The target was a YfiR family protein from Cupriavidus, possibly a single domain of it. Its site combined an exposed strand edge, a largely hydrophobic surface between that strand and a helix, and a rim of loops.

Target sequence: MTAQPAPQRTDLVARVVFSLLGYARWPVERDPVQLCVDSTSRYSARLMEGGTLANGRPVRARQVDVLADMLHPACDALYIGAMNEARRKRLSGELTGRPVLVIAEEDFECEVGSMFCLNIRDQQISFRVNLDTLARSGVHVHPGVLQLGRRKGAPS

Starting minibinder, 78 residues: NNSISMEFNLDGTPKPKVKKTGNVSDETVKYFKKFFKRLAKLIAASLKGSELAKEVQKKMDEDYDEEEEKEEKKKKKQ

Predicted starting complex, target first:
């Protein structure tokens, strides 16, 4: 058996994020998929390389600063790092009504602005999906997401 | 604030652990368990090579399209 190094966090982040990009559907699909990477992120080096999704779609990465400019209109996805609450609230306001897949590293609460919040430690992947944010975003990871975000009655 | 979280190891052990917060129905949890399982397979496949990842992705797209057709039929019957 050949000894291979364990995947590093930046590699795992990229594989998780690219897998999410291949699973998501937008109201208007664009090629290349525009992946915006905020300067706050720490584990995004492999994301910045871009690539080709398993579905054959190319991904173009670009670095952004979400507070210095209006969030670029071409972003299909936005990868962000740790932010204080005030910055997360401002970003949330900027994204209202826009179909941007927002993925955060190190946002344990995942309550404001992000749809997926990642925590990758060693070889363990943990993440949270904010169903309310996802349902309002216009980005679908399942056709019935809005219905899944509500409590469906058990048979009464 | 409704959310679903999941935790799994890349070596596949143990099976993914899924938790919910807020008003999330059992049906929603069941769908997201399937989603997380498929996502974990895609991530694992991507670590092994692009051809396996392509096969997993193709199946996911087919499943998505089938479920989308079911949702459209439900809306038309309303």
């Amino acid at each position: 058996m050949t000894a291979q190094p364990a995947p590093q966090r930046t590699d795992l982040v990229a594989r998780v994020v690219f897998s999410l990009l291949g699973y998501a559907r937008w109201p208007v699909e664009r090629d290349p998929v525009q992946l915006c990477v905020d300067s706050t992120s720490r584990y995004s080096a492999r994301l910045m390389e871009g690539g080709t999704l398993a579905n054959g779609r190319p991904v173009r990465a670009r670095q952004v600063d979400v507070l210095a400019d209006m969030l670029h209109p071409a972003c299909d996805a936005l990868y962000i790092g740790a932010m204080n609450e005030a910055r997360r609230k401002r970003l949330s306001g900027e994204l209202t009504g826009r179909p941007v897949l927002v993925i955060a590293e190190e946002d344990f609460e995942c309550e404001v602005g992000s749809m997926f919040c990642l925590n990758i430690r060693d070889q363990q992947i943990s993440f949270r999906v904010n169903l309310d944010t996802l349902a309002r975003s216009g980005v679908h990871v399942h056709p019935g997401v809005l219905q899944l975000g509500r409590r469906k009655g058990a048979p009464s | 604030n409704n959310s679903i979280s999941m935790e799994f190891n890349l070596d596949g052990t143990p099976k993914p652990k899924v938790k919910k917060t807020g008003n999330v129905s059992d049906e929603t949890v069941k769908y997201f368990k399937k989603f997380f399982k498929r996502l974990a397979k895609l991530i694992a496949a991507s670590l092994k090579g692009s051809e396996l990842a392509k096969e997993v992705q193709k199946k996911m797209d087919e499943d998505y399209d089938e479920e989308e057709e079911k949702e459209e039929k439900k809306k038309k019957k309303q």

The structures and binding outcomes here were all computational estimates, and none was measured.

At the start, the binder's first strand paired through I4, M6 and F8 with the backbone of target V129, F127 and I125. Its first helix laid F32, F35, F36, L39 and I43 on the hydrophobic surface, while its second helix ran past target G22, R25 and P143. Each step made one or more swaps in the parent sequence, meaning the best binder up to that point.

Step 1 combined T28V and Y64E and was predicted to impair binding. In the second helix, Y64 had rested against target R25, V141, H142 and P143, whereas glutamate reached only P143. Position 28, in the first helix, grazed target L131 either way. Losing the broad aromatic face was the likelier cause, although the swaps were not separated.

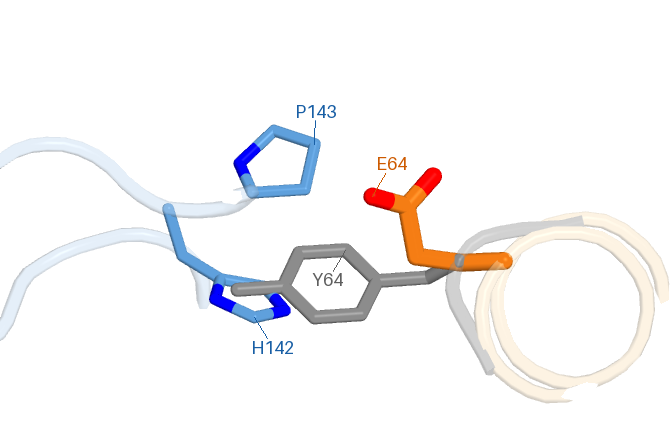
Y64E near target H142 and P143, with the old binder overlaid on the new pose, the old side chain gray, the new one orange and target residues blue. Each close-up shows one of several predicted models, with close polar atoms joined by dashes; a bond that most other predictions lack is treated as absent in the text.

Step 2, T28G with E68L, left predicted binding about the same. Glycine traded a faint contact with target L131 for one with L148, and leucine in the second helix sat more loosely on target P143 than glutamate had. Neither original side chain appeared essential in this setting.

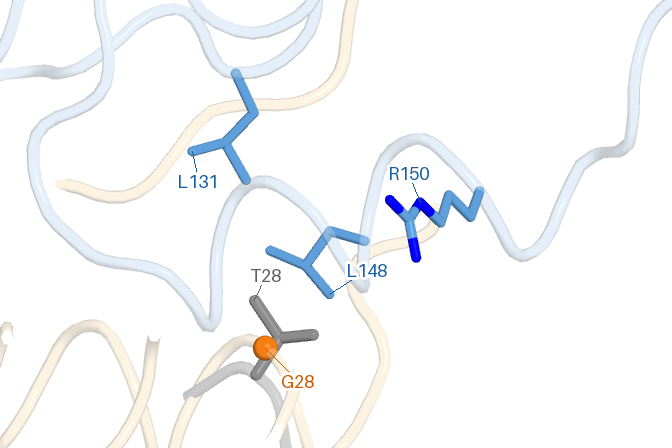
T28G with target L131, L148 and R150.

Step 3 introduced D61Q in the second helix, and the modelled interface deteriorated. Aspartate had lightly touched target G22, R25 and N55; glutamine brushed only R25. Elsewhere, binder E7 lost its hydrogen bond to target Q124. A negative charge near the arginine may have been useful even without close contact.

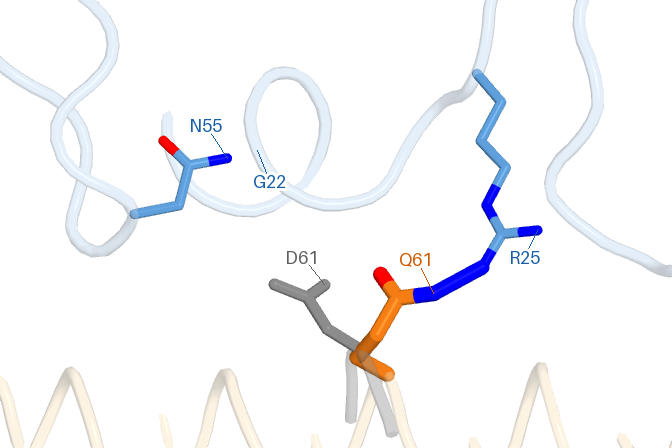
D61Q with target G22, R25 and N55.

In step 4, L10M and E67G made the design less likely to bind, by the model. In the loop after the first strand, methionine kept the backbone hydrogen bond to target Q123 and the contact with L12, but exchanged I125 for packing on Q123 and Q124. Glycine gave up most of E67's contact with target H142 and P143, and its flexibility may also have weakened the second helix.

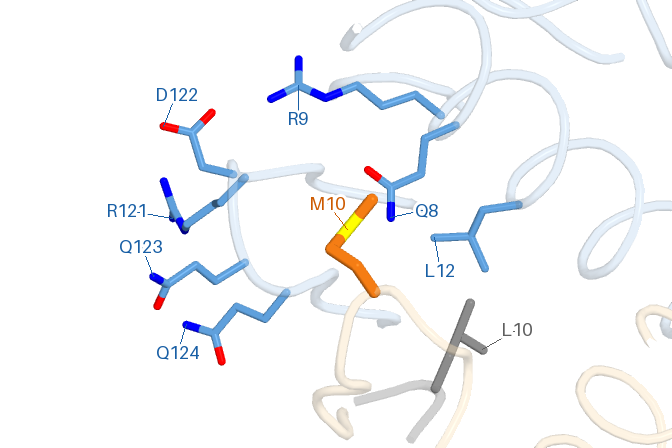
L10M near target L12, Q123 and Q124, with the old binder overlaid on the new pose.

Step 5 brought M6Q, F32W and E67A together, with little change in predicted binding. Tryptophan extended position 32 from target L131 to V129, L134 and V141. Glutamine preserved the strand pairing but lost side-chain contact with target F127, and alanine kept target P143 while losing H142. The gains and losses may have cancelled.

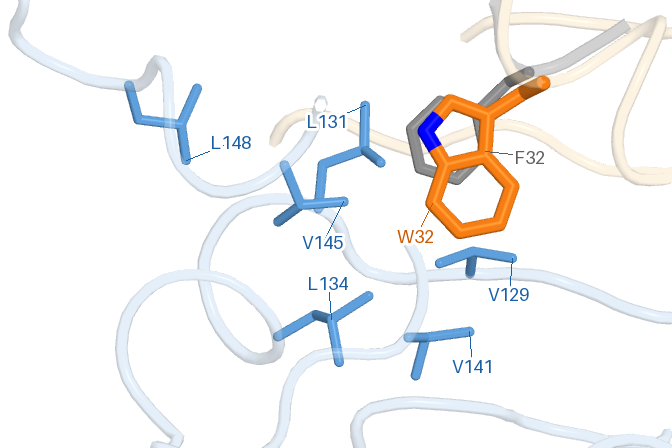
F32W among target V129, L131, L134 and V141.

Step 6, L10F with Q57E, was predicted to destabilize the complex greatly. Q57, in the second helix, had hydrogen-bonded to the backbone of target G22 and lain against A54 and N55. Glutamate, which lacks the amide's hydrogen-bond donor, retained only A54. Phenylalanine added packing on target Q123 and Q124, but the binder shifted, and its L39 and L42 came off target S19. Either swap could have driven that movement.

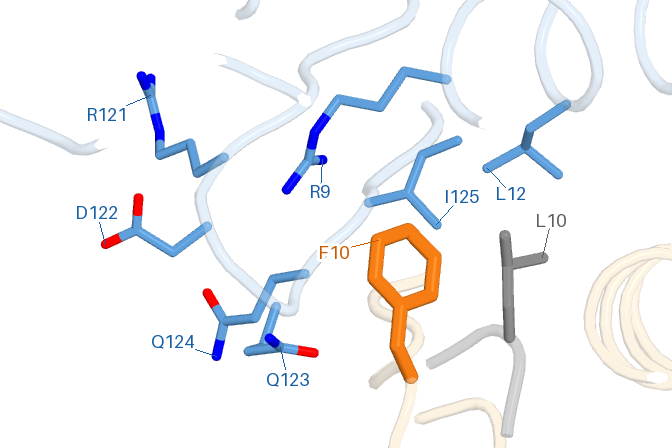
L10F with target L12, Q123, Q124 and I125.

Step 7 tested E67N alone and was essentially neutral in the model. Asparagine stayed against target P143 and let go of H142, suggesting that neither that contact nor the negative charge mattered much. The starting design remained the parent sequence.

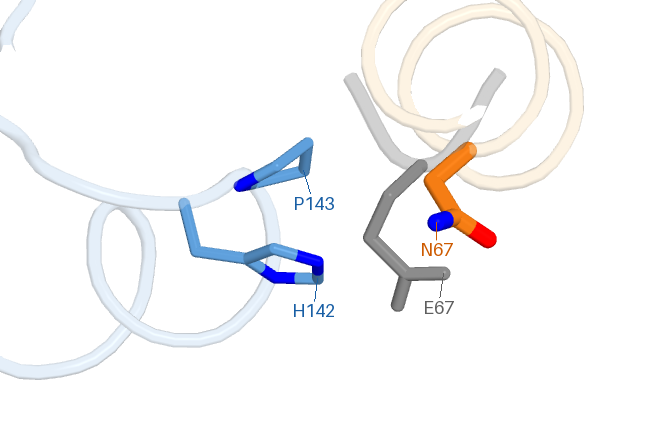
E67N beside target H142 and P143.

Step 8 paired T21K with E71A and was predicted to improve binding. T21, on the second strand, had no consistent partner, while the longer, positive lysine formed salt bridges with target E109 and E111. Alanine removed the second helix's marginal contact from position 71 to target P143 and G144, and binder S3 gained a hydrogen bond to target R128. Charge pairing was a plausible contributor, though it was not isolated. Both swaps were carried forward.

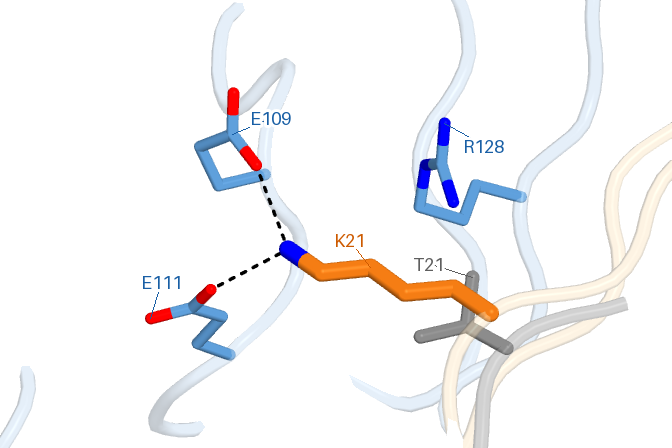
T21K with target E109, E111 and R128.

With D65P in step 9, the modelled interface deteriorated. Aspartate only skimmed target R25 in this parent sequence, and proline made no lasting contact. So small a loss explained little; more probably, proline disturbed the second helix, since it cannot donate a backbone hydrogen bond.

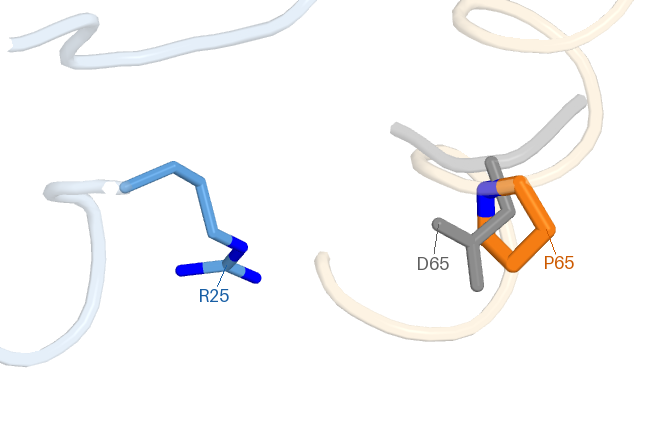
D65P and target R25.

Step 10 combined I4R, L39Y and Q57N, leaving the design far less likely to bind, by the model. The binder could no longer be placed reliably, so its new contacts were unknown. Previously I4 had lain on target L131, L39 had fitted among target S19, L20 and F127, and Q57 had bonded to target G22. Charge on a hydrophobic patch, crowding by a ring and a shortened amide were all possible causes.

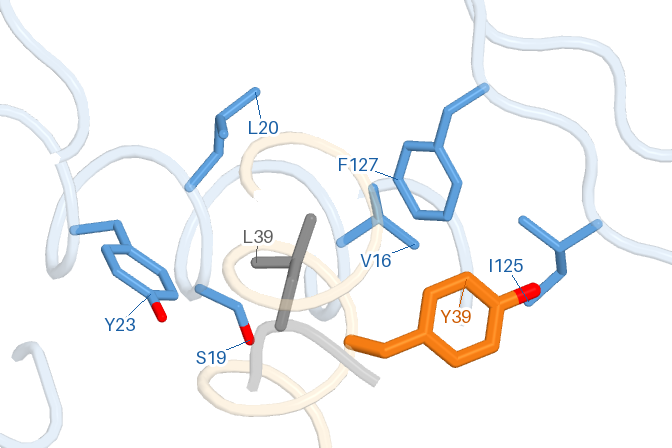
L39Y near target S19, L20, Y23 and F127, with the variant overlaid on the earlier design's pose.

Step 11 made N1S, S46M and L47K, which together were predicted to stabilize the complex. In the first helix, methionine replaced a backbone hydrogen bond to target R15 with packing against R15 and F18, plausibly burying more nonpolar surface. Lysine stayed against R15, as leucine had, despite their like charges. At the N terminus, serine hydrogen-bonded to target E111, whose backbone asparagine had engaged. No single swap could be credited, and all three entered the parent sequence.

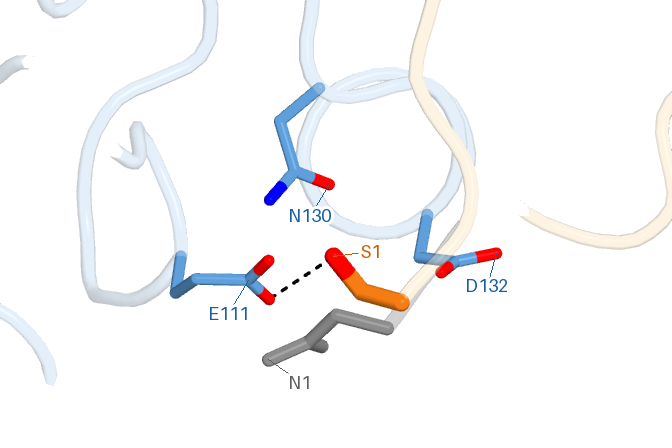
N1S with target E111, N130 and D132.

Step 12 shortened a first-strand side chain with E7D, and the modelled interface improved. In this parent sequence glutamate had merely rested on target S126, whereas aspartate contacted and hydrogen-bonded to both Q124 and S126. With the charge unchanged, the shorter reach apparently suited these polar neighbors across the strand pair. The first helix also gained contacts, from E27 and Y31 to target L146 and from T28 to target L131. The swap was kept.

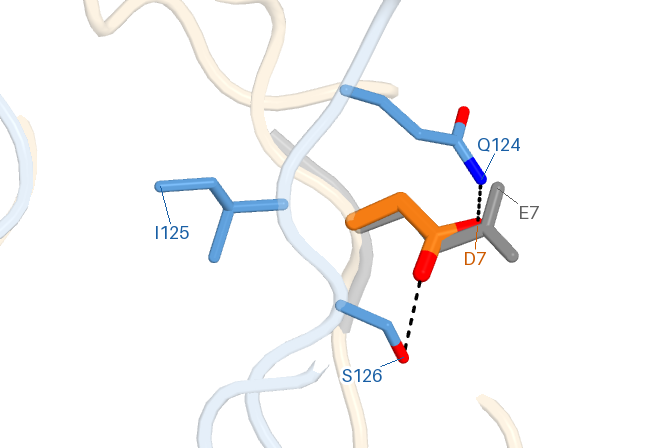
E7D beside target Q124, I125 and S126.

Step 13, D11S with M46F, was predicted to impair binding severely. Phenylalanine kept target R15 and S19 but exchanged F18 for A54. In the loop, serine settled on target Q123, giving up aspartate's faint contacts with Q8 and R15, and binder D7 lost its hold on target Q124. A rigid ring may have fitted less well than flexible methionine, or the acid near R15 may have been missed.

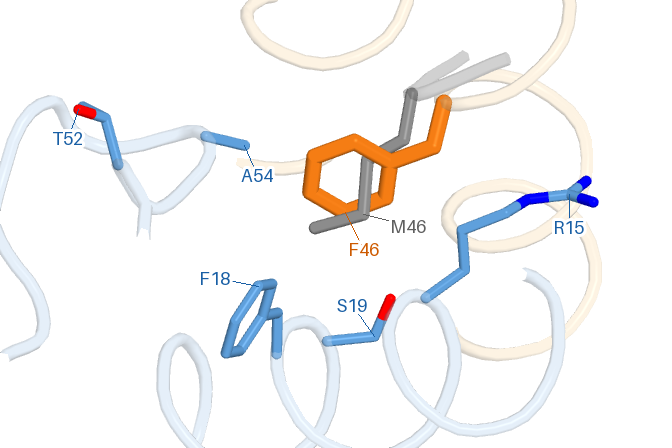
M46F among target R15, F18, S19 and A54.

In step 14, I4V, D7E and L10E made binding less likely, by the model. Valine preserved the contacts with target V129 and L131. Glutamate at 7 lost the hydrogen bond to target S126, while glutamate at 10 left target Q8 and Q124 and paired with the Q123 backbone. The first-helix contacts gained in step 12 disappeared, consistent with the reversal at 7 bearing part of the cost.

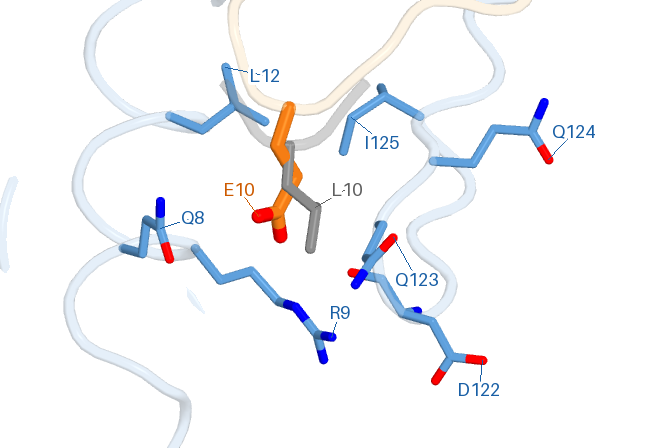
L10E with target Q8, R9, Q123 and Q124.

Step 15 combined F8A and A53L, and the modelled interface deteriorated sharply. Alanine maintained the backbone pairing with target I125 but removed the ring that had lain against F127. Position 53, in the second helix, hardly reached target A54 with either side chain. Binder S3 and D7 also lost hydrogen bonds to target R128 and Q124, respectively. The missing aromatic packing was the more evident explanation.

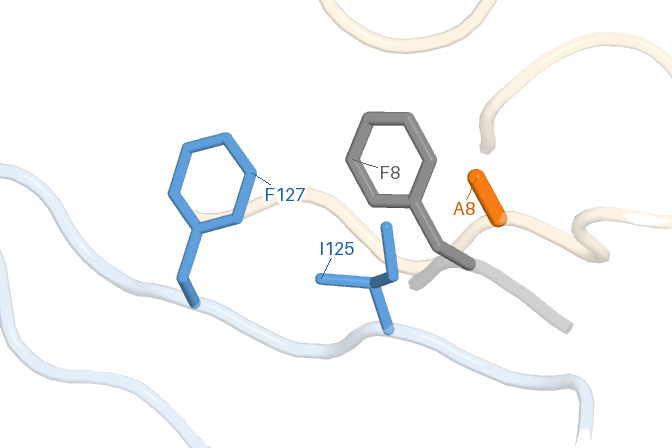
F8A beside target I125 and F127.

Step 16 made S1N, I4V and M6Q and was predicted to destabilize the complex markedly. Asparagine returned to the backbone of target E111, and both strand positions kept their pairing with target V129 and F127. These local contacts did not explain so large a decline. Farther off, binder D7 lost its bond to target Q124, and binder E27 and T28 parted from target L146 and L131.

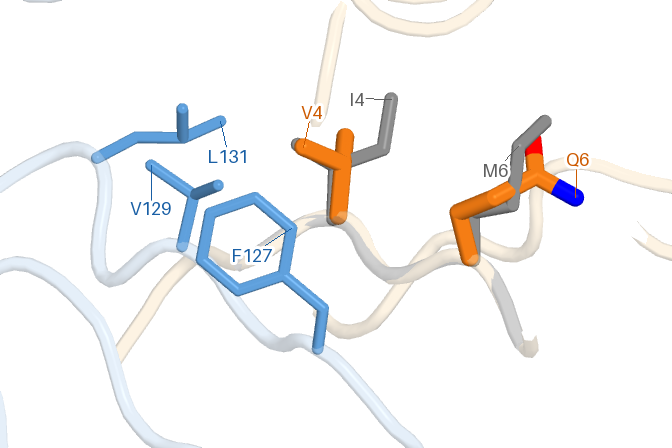
I4V and M6Q with target F127, V129 and L131.

In step 17, L10E, K21S and E68L left the design about as likely to bind, by the model. Serine forfeited the salt bridges to target E109 and E111, while glutamate at 10 formed one with target R9. Leucine stayed on target P143 but could not keep E68's hydrogen bond to the G144 backbone. One charge pairing may have compensated for the other, and the parent sequence stayed as it was.

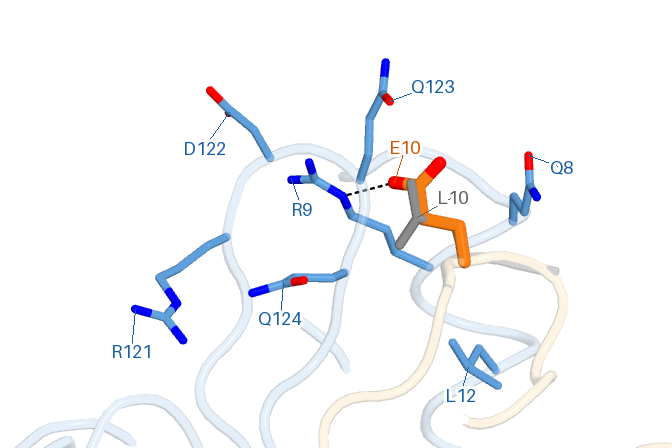
L10E near target Q8, R9, L12 and Q123.

Step 18, E27D with E68L, was predicted to impair binding. The shorter aspartate no longer reached target L146, and binder Y31 lost that contact too. Leucine again kept target P143 without the bond to G144. Because E68L had appeared in two neutral combinations, E27D was the stronger suspect, though it was not tested alone.

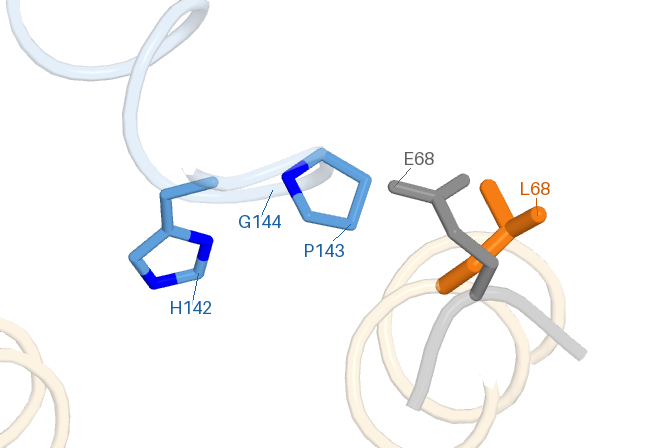
E68L beside target H142, P143 and G144.

Step 19 combined I4V, L10E and M46Q, and the modelled interface deteriorated substantially. Glutamine stayed on target R15 and hydrogen-bonded to S19, but lost methionine's contact with F18. Glutamate touched only target Q123, with no salt bridge to R9. Valine kept its local contacts, yet binder E27, T28 and Y31 lost packing on target L146 or L131. Reduced nonpolar coverage was a reasonable interpretation.

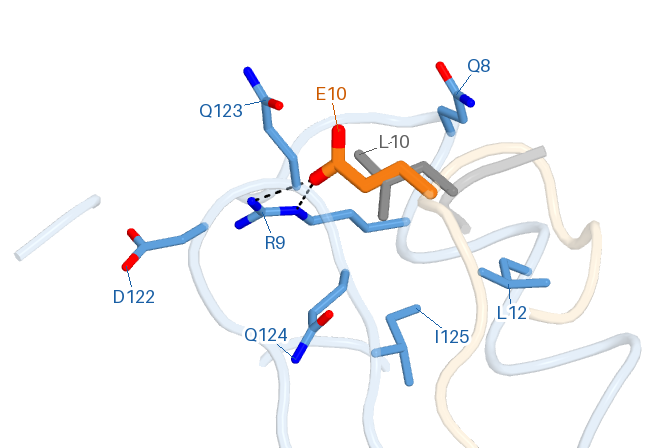
L10E among target Q8, L12, Q123 and Q124.

The best design overall was the parent sequence established in step 12, carrying N1S, E7D, T21K, S46M, L47K and E71A. By the model, it was far more likely to bind than the starting design, and its interface was predicted with confidence.

Final sequence: SNSISMDFNLDGTPKPKVKKKGNVSDETVKYFKKFFKRLAKLIAAMKKGSELAKEVQKKMDEDYDEEEEKAEKKKKKQ

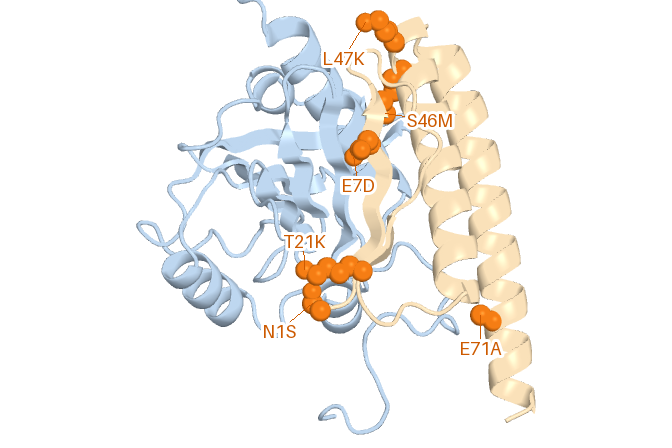
The whole final complex, with the target pale blue, the binder pale orange and side chains that differ from the start shown as orange spheres.

The predictions favored a binder strand paired along target I125 to V129, with substantial hydrophobic side chains at binder I4 and F8. The clearest preference, and the only gain from a lone swap, was for short, hydrogen-bonding aspartate at 7, opposite target Q124 and S126. The first helix supplied a nonpolar face through F32, F35, F36, L39 and I43, with methionine at 46 reaching target F18 and glutamate at 27 reaching target L146. On the second helix, the favored designs kept an amide at 57 for the target G22 backbone, aspartates at 61 and 65 near target R25, and tyrosine at 64 between target R25 and H142. Lysine at 21 complemented target E109 and E111, although one combination did as well without it.

Position 67 tolerated asparagine, and position 10 tolerated glutamate only in the variant where it paired with target R9. The predictions argued directly against glutamine at 61 and proline at 65. With less certainty, because the swaps came in groups, they also argued against shrinking or charging I4, removing the rings at 8 and 64, enlarging L39, altering Q57, and replacing M46 with an aromatic or polar side chain.